Researcher: A tryptophan on one of its strands marks this site on the SSCRP protein from Clavicipitaceae. The target sequence is: MLAIRMLASVAALATATHALTIRNAHVADFRLYGEQGCFADNQGIWTVISEDFAPNECKGLNGYVPRSIRNQDTNPGCTLSFYTDEACSTAGKRDCAPGQCCDSAQGWKAWSMVC

The starting binder is a nanobody, numbered sequentially along its chain: EVQLVESGGGLVQTGDSLRLSCAASGSLSDDYYMAWFRQAPGKQRELVARVFHGVLIQYADFAKVRFTISRDTAKQTVYLQMSSLRPEDTAVYYCAVFDGGDLYWGQGTQVTVSS

Computed backbone of the complex, before any changes:
């Protein structure tokens, strides 16, 4: 039985080029916690950039269901909101101010931003 | 200044796999993150996946099952493992780095999936 080794050296041409840059892309940071009170079960920082949303567009949390969120930073003139369902129903909506810890016993499932 | 080197794109058949790589050069802060976006013909650029600072990962809905993002922090490199590719995955795939409030883009790498 003859094993044919195909030595396909695909020399991928990698070029180092100037990155295209969007200046001032940052909009907000919020930290997710698995428990209420913005202390226990720190799940990490979610960064919102200008490319991430249209005004008041309903955005998911990718399966994370934090029971508290700290608005670490939100640009002036922008409003960060959280929702207790994935459809961004107004019944479960809460605006979360910069620096605020925003609790939900049932957990947050979506967010939106308007600037 | 941040420079991005992308590789791994190409022409493949439906059902194939590809692995994209992107290395960032230059000095990054302690809280940078990296991501993959894509732009299909006639569509707007959309998030595929990103790994935030820390452990949070976000996938677009279309990517959750078939794609895996990973990062090698020591190399400032992000990977996208794409499996079970479909013609609708045909797009230019862009590496992105968020650092210091700014978003840096790579030149993009073409992925074409034939039926």
């Amino acid at each position: 039985m003859l094993a044919i080794r195909m030595l396909a050296s695909v020399a991928a041409l990698a070029t180092a080029t100037h990155a295209l840059t969007i200046r001032n892309a940052h909009v907000a940071d919020f930290r997710l916690y698995g428990e209420q009170g913005c202390f226990a079960d720190n799940q990490g920082i979610w960064t919102v950039i200008s490319e991430d949303f249209a005004p008041n567009e309903c955005k998911g949390l990718n399966g994370y269901v934090p029971r508290s969120i700290r608005n670490q930073d939100t640009n002036p003139g922008c409003t960060l909101s959280f929702y207790t369902d994935e459809a961004c129903s107004t019944a479960g909506k809460r605006d979360c101010a910069p620096g605020q810890c925003c609790d939900s016993a049932q957990g947050w499932k979506a967010w939106s931003m308007v600037c | 200044e941040v420079q991005l080197v992308e590789s791994g794109g190409g022409l493949v058949q439906t059902g194939d796999s590809l692995r994209l790589s992107c290395a960032a050069s230059g000095s990054l802060s302690d809280d940078y993150y990296m991501a993959w976006f894509r732009q299909a013909p006639g569509k707007q650029r959309e998030l595929v996946a990103r790994v935030f600072h820390g452990v949070l990962i976000q996938y677009a809905d279309f990517a959750k099952v078939r794609f895996t993002i990973s990062r090698d922090t020591a190399k400032q490199t992000v990977y996208l493992q794409m499996s079970s590719l479909r013609p609708e995955d045909t797009a230019v795939y862009y590496c992105a780095v968020f650092d210091g409030g700014d978003l840096y883009w790579g030149q993009g790498t073409q992925v074409t999936v034939s039926s």

Modeller: That tryptophan is the target's W46, which faces the binder's CDR2, while CDR3 runs along the target's loop around I22. Every structure and binding effect here comes from computation, with no experiment behind it. Each trial is compared with the baseline, the best design so far.

Researcher: With Y33W in CDR1, does the binder hold on any differently?

Modeller: Yes, it is predicted to hold better. Tyrosine rests against the target's T47. Tryptophan also hydrogen-bonds to T47 and reaches I49, so its larger ring probably covers this patch more fully. W33 joins the baseline.

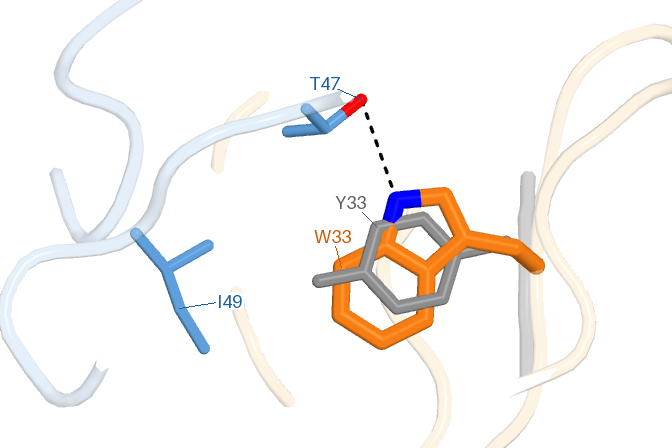
Y33W beside the target's T47 and I49, with the old side chain gray, the new one orange and target residues blue. Dashes in these pictures mark polar contacts in a single prediction; only those that persist from model to model count as bonds in the text.

Researcher: Does W33Y/I57M/L103K give the target a stronger partner?

Modeller: No, a far weaker one is predicted, with no reliable pose. It undoes the tryptophan, alters a CDR2 residue whose backbone bonds to the target's Y64, and puts a charge where CDR3's L103 meets the target's hydrophobic I49. Their effects can't be separated.

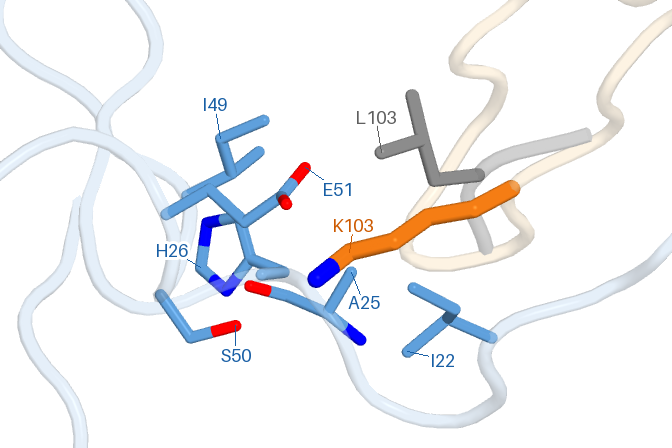
L103K overlaid on the earlier pose, near the target's I22, I49 and E51.

Researcher: Is binding lost with L56N?

Modeller: Yes, predicted binding declines sharply, and no convincing complex forms. CDR2's L56 nestles among the target's L32, Q43, G44, I45, W46 and Y64. A polar amide is probably a poor substitute for leucine on that largely hydrophobic surface.

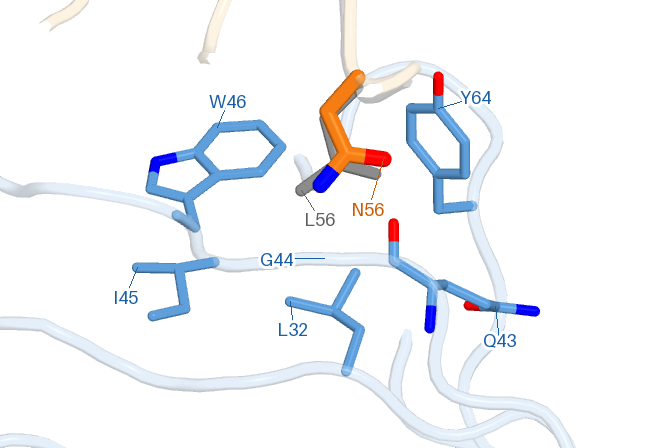
L56N overlaid on the earlier pose, among the target's L32, W46 and Y64.

Researcher: How is binding affected by L56I/I57L/Y59R?

Modeller: Very negatively in the prediction, which leaves the pose uncertain. In the baseline, L56 fills that hydrophobic patch, while the backbones of I57 and Y59 bond to the target's Y64 and N62. The mutations may disturb this stretch of CDR2, but none can be singled out.

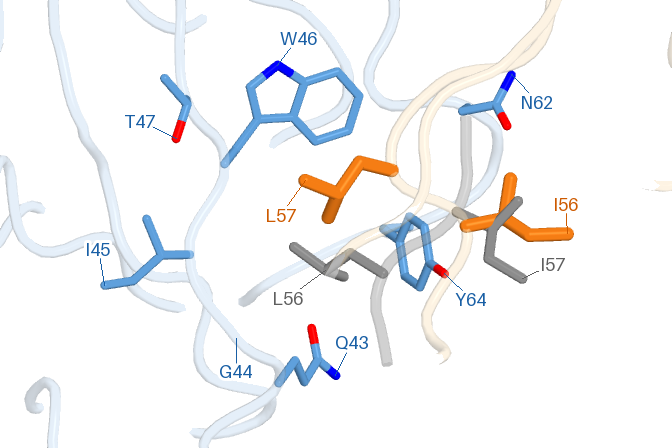
L56I and I57L overlaid on the earlier pose, near the target's W46 and Y64.

Researcher: How does F52I/D102E/Y104F compare with the baseline?

Modeller: It probably underperforms badly, and the model can't place it. The binder's F52 lies against the target's W46 and T47, D102 forms a salt bridge with the target's R23, and Y104 touches its A19 and T21. Losing a ring or lengthening the acid could spoil the fit.

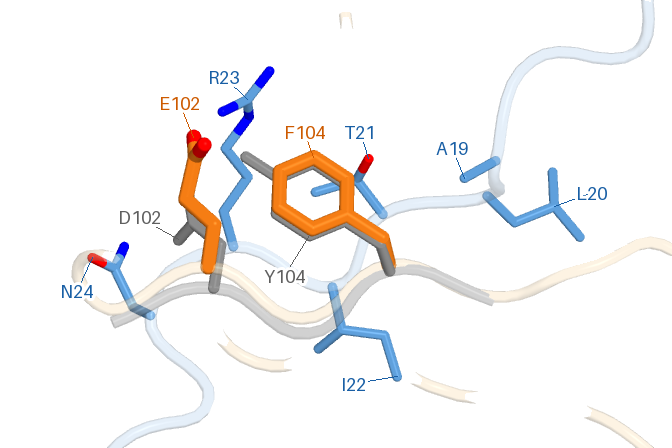
D102E and Y104F overlaid on the earlier pose, near the target's T21 and R23.

Researcher: Does Y104F alone change the binder's hold?

Modeller: Not really; the predicted hold is about the same. Phenylalanine meets the target's A19 and T21 as tyrosine does, so the hydroxyl seems dispensable. That points to the other mutations in the previous trial. The baseline keeps Y104.

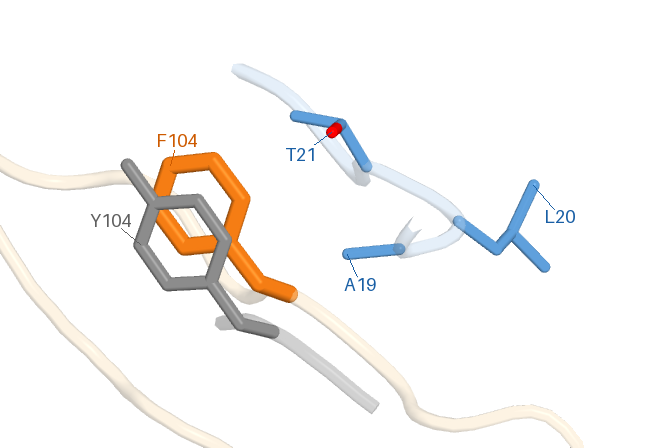
Y104F beside the target's A19, L20 and T21.

Researcher: Would R50P/F98L/L103V make a stronger partner?

Modeller: No, a much weaker one by prediction, without a dependable pose. Proline can't make the salt bridge from CDR2's R50 to the target's D52, and may strain the backbone. CDR3's F98 and L103 both contact the target's I49, and both shrink here. Any of these could matter.

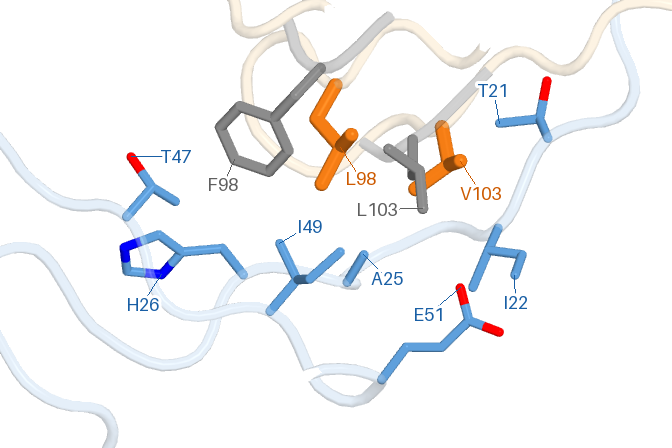
F98L and L103V overlaid on the earlier pose, near the target's I22, H26 and I49.

Researcher: Do we lose binding with R50K/D102K/Y104F?

Modeller: Yes, computed binding falls steeply and the pose is unresolved. Lysine keeps R50's charge opposite the target's D52, though with different geometry. D102K puts a positive charge against the target's R23, replacing a salt bridge. Repulsion is plausible, but that mutation isn't isolated.

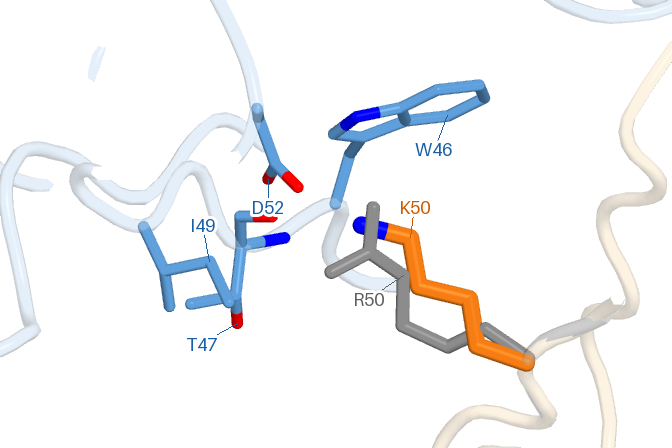
R50K overlaid on the earlier pose, near the target's W46 and D52.

Researcher: What does G101D/D102H/Y104N do to binding?

Modeller: It harms predicted binding greatly, and the pose shifts. G101's backbone bonds to the target's A25 and H26 give way to a grazing contact with H26. Histidine touches the target's R23 without the salt bridge, and asparagine finds no stable contact. The binder's L103 also loses the target's I22 and I49. New CDR2 bonds to the target's I45 and Y64 apparently can't compensate.

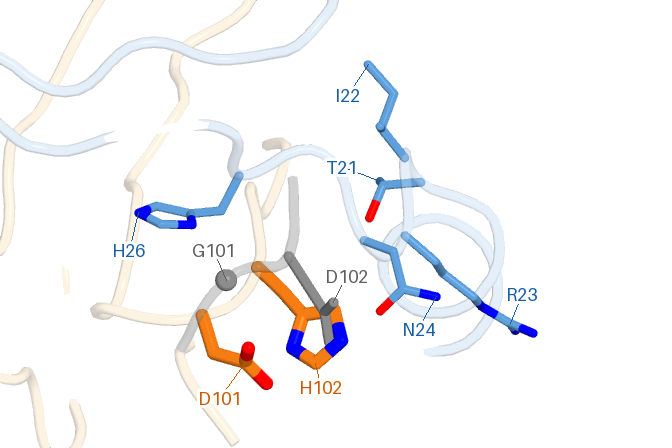
D102H and G101D beside the target's R23, N24 and H26.

Researcher: How does L56D measure up against the baseline?

Modeller: It probably falls far short, with no trustworthy pose. Burying a carboxylate against the target's L32 and W46 would cost it favorable contact with water. Like asparagine, aspartate is near leucine's size, which suggests polarity is the problem.

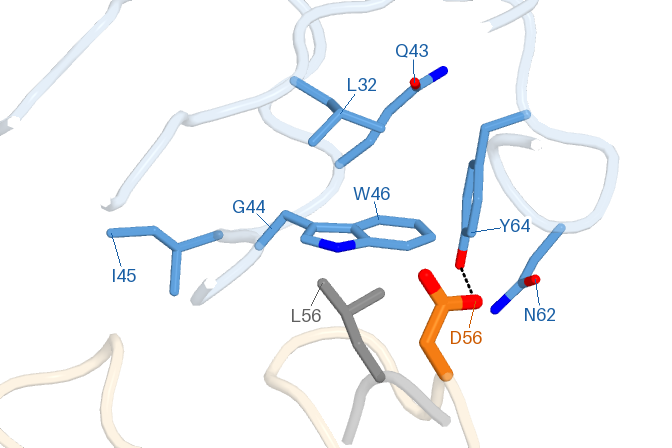
L56D among the target's L32, I45, W46 and Y64.

Researcher: If we swap in R50G/I57V/Y59I, does the grip change?

Modeller: Yes, the modelled grip is far weaker, and no clear pose emerges. Glycine removes the salt bridge to the target's D52. The other positions bond to the target's Y64 and N62 through their backbones, so any effect of their side chains may be indirect.

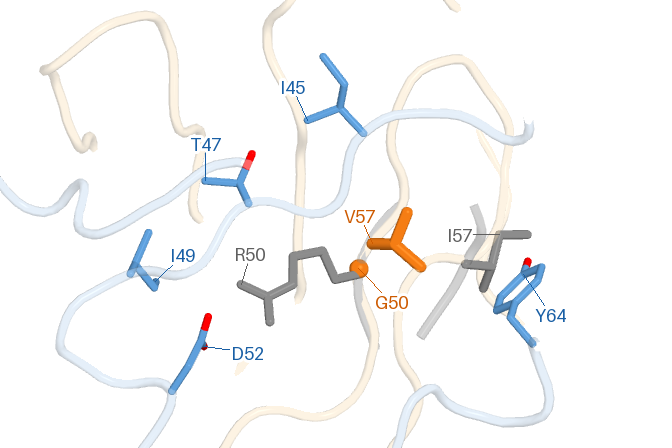
I57V and R50G overlaid on the earlier pose, near the target's D52 and Y64.

Researcher: Does L103T give the target a stronger partner?

Modeller: No, a far weaker one is expected, and its placement is uncertain. L103 pairs its backbone with the target's I22 and lays its side chain on I49. Threonine is shorter and more polar, so it probably covers I49 poorly. This mutation alone suffices for the drop.

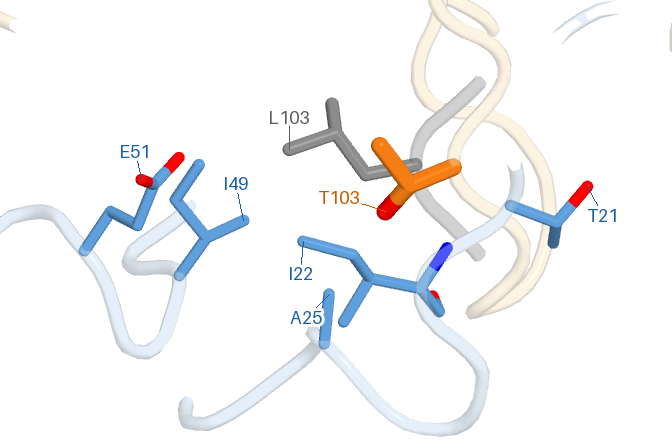
L103T overlaid on the earlier pose, near the target's I22 and I49.

Researcher: Is binding lost with D31N/L56I/G101R?

Modeller: No, predicted binding improves, with a shifted pose. CDR1's D31 has no lasting contact, whereas asparagine hydrogen-bonds to the target's D29 and, through its backbone, to T47. Removing a negative charge near D29 may help. I56 keeps leucine's contacts, and R101's backbone pairs with the target's N24 and A25 instead of A25 and H26. The binder's W33 loses its bond to T47. The credit is shared, and all three mutations enter the baseline.

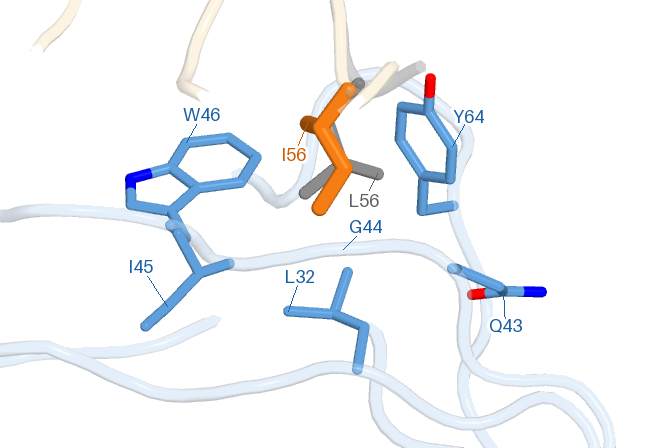
L56I among the target's L32, I45, W46 and Y64.

Researcher: How does V55Y/Q58Y/F98S affect binding?

Modeller: Very negatively, by prediction, with no settled pose. In CDR2, V55 only brushes the target's Q43 and Y64, and Q58 rests on its W46 and N62, so tyrosines might crowd them. Serine removes F98's ring from the target's A25, H26, T47 and I49. The cause remains open.

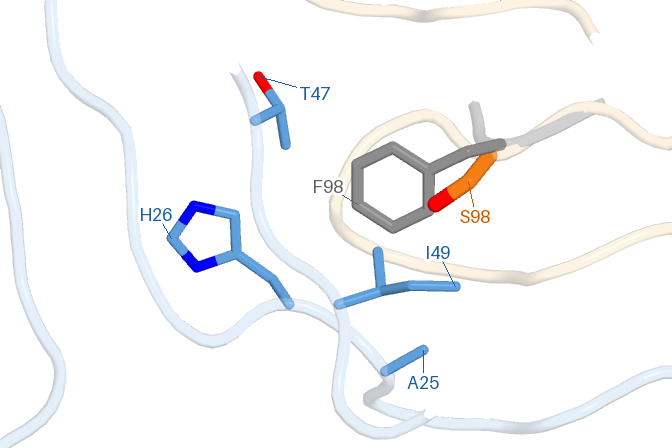
F98S overlaid on the earlier pose, near the target's A25, H26, T47 and I49.

Researcher: How does V55G compare with the baseline?

Modeller: It probably outperforms it. Valine skims the target's Q43 and Y64, and glycine just skims Y64, so contacts don't explain the gain. Glycine may let the CDR2 turn relax. G55 is carried forward.

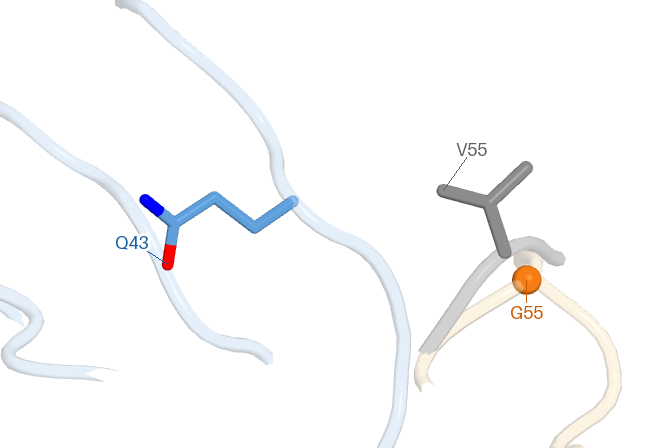
V55G near the target's Q43.

Researcher: Does the binder hold on differently with G100S?

Modeller: Yes, it is predicted to hold far less well. Either residue at this CDR3 position only grazes the target's H26. Elsewhere, the binder's N31 loses the target's D29 and T47, although H53 gains contact with the target's I45 and R101 with its H26. Perhaps the loop needs glycine's flexibility to seat the binder.

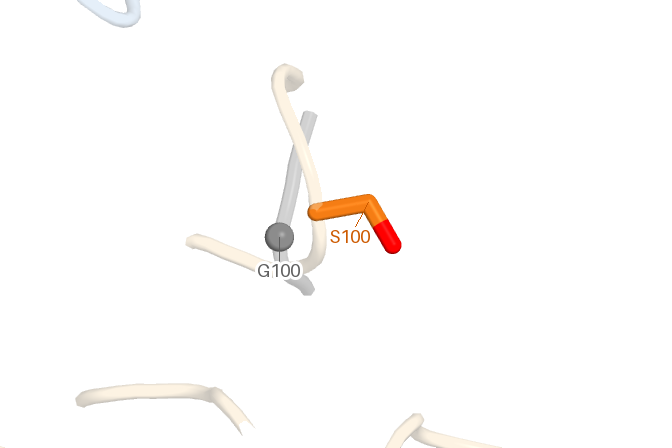
G100S, with no target residue close enough to be drawn.

Researcher: Does Y59Q make a stronger partner?

Modeller: No, an equivalent one in the prediction. The backbone bond to the target's N62 survives, suggesting that the ring matters little. The binder's framework Q107 picks up the target's H18 without evident benefit. Y59 stays.

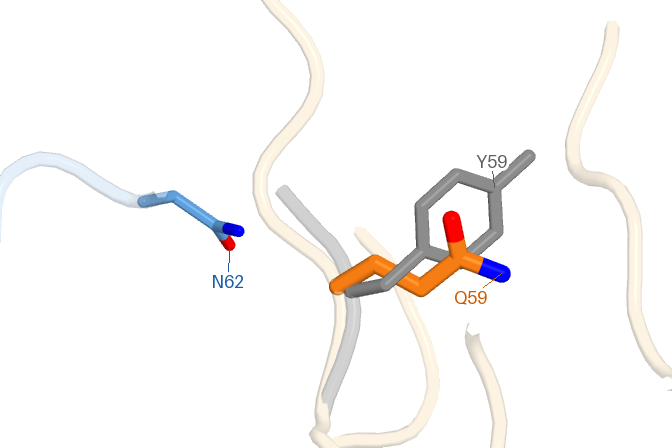
Y59Q beside the target's N62, with the old binder overlaid on the new pose.

Researcher: Is binding lost with I56R/I57T/L103E?

Modeller: Yes, predicted binding declines greatly, leaving no credible pose. Charges replace I56, by the target's W46, and L103, by its I22 and I49, while threonine alters the residue bonded to its Y64. This fits the earlier single polar mutations at binder positions 56 and 103, without apportioning blame.

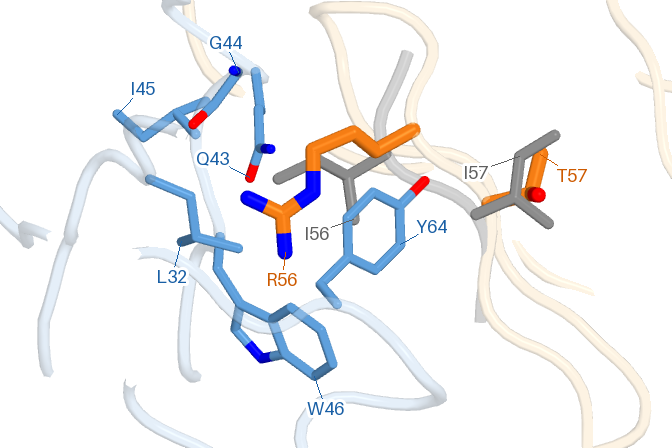
I56R and I57T overlaid on the earlier pose, near the target's L32, W46 and Y64.

Researcher: Which design is best overall?

Modeller: The one carrying D31N/Y33W/V55G/L56I/G101R. Its predicted binding is far better than the starting design's, and its modelled interface is confident. Its sequence is: EVQLVESGGGLVQTGDSLRLSCAASGSLSDNYWMAWFRQAPGKQRELVARVFHGGIIQYADFAKVRFTISRDTAKQTVYLQMSSLRPEDTAVYYCAVFDGRDLYWGQGTQVTVSS

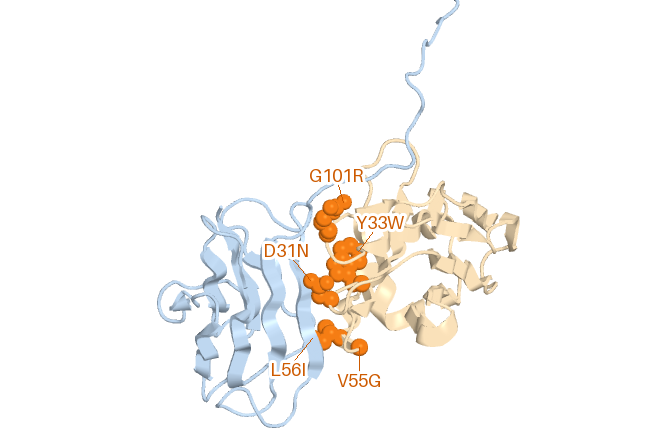
The final complex, with the target pale blue, the binder pale orange and side chains that differ from the start as orange spheres.

Researcher: What does this target want from a binder?

Modeller: The predictions favor hydrophobic side chains at two binder positions: isoleucine or leucine at 56, against the target's W46 patch, and leucine at 103, against its I22 and I49. They also favor tryptophan at 33, over the target's T47 and I49, and glycine at 55 and 100.

The best model pairs the binder's N31 with the target's D29, R50 with its D52, and D102 with its R23. It also keeps the binder's F52 and F98 rings by the target's T47. These positions only change in combinations, so their individual value is less certain. The binder's R101 contributes a backbone bond, but its charge lies near the target's R23, so arginine isn't necessarily ideal.

Binder positions 59 and 104 tolerate glutamine and phenylalanine respectively. The predictions argue against polar or charged residues at 56 and 103, serine at 100, and changes that break CDR3's backbone pairing with the target's loop.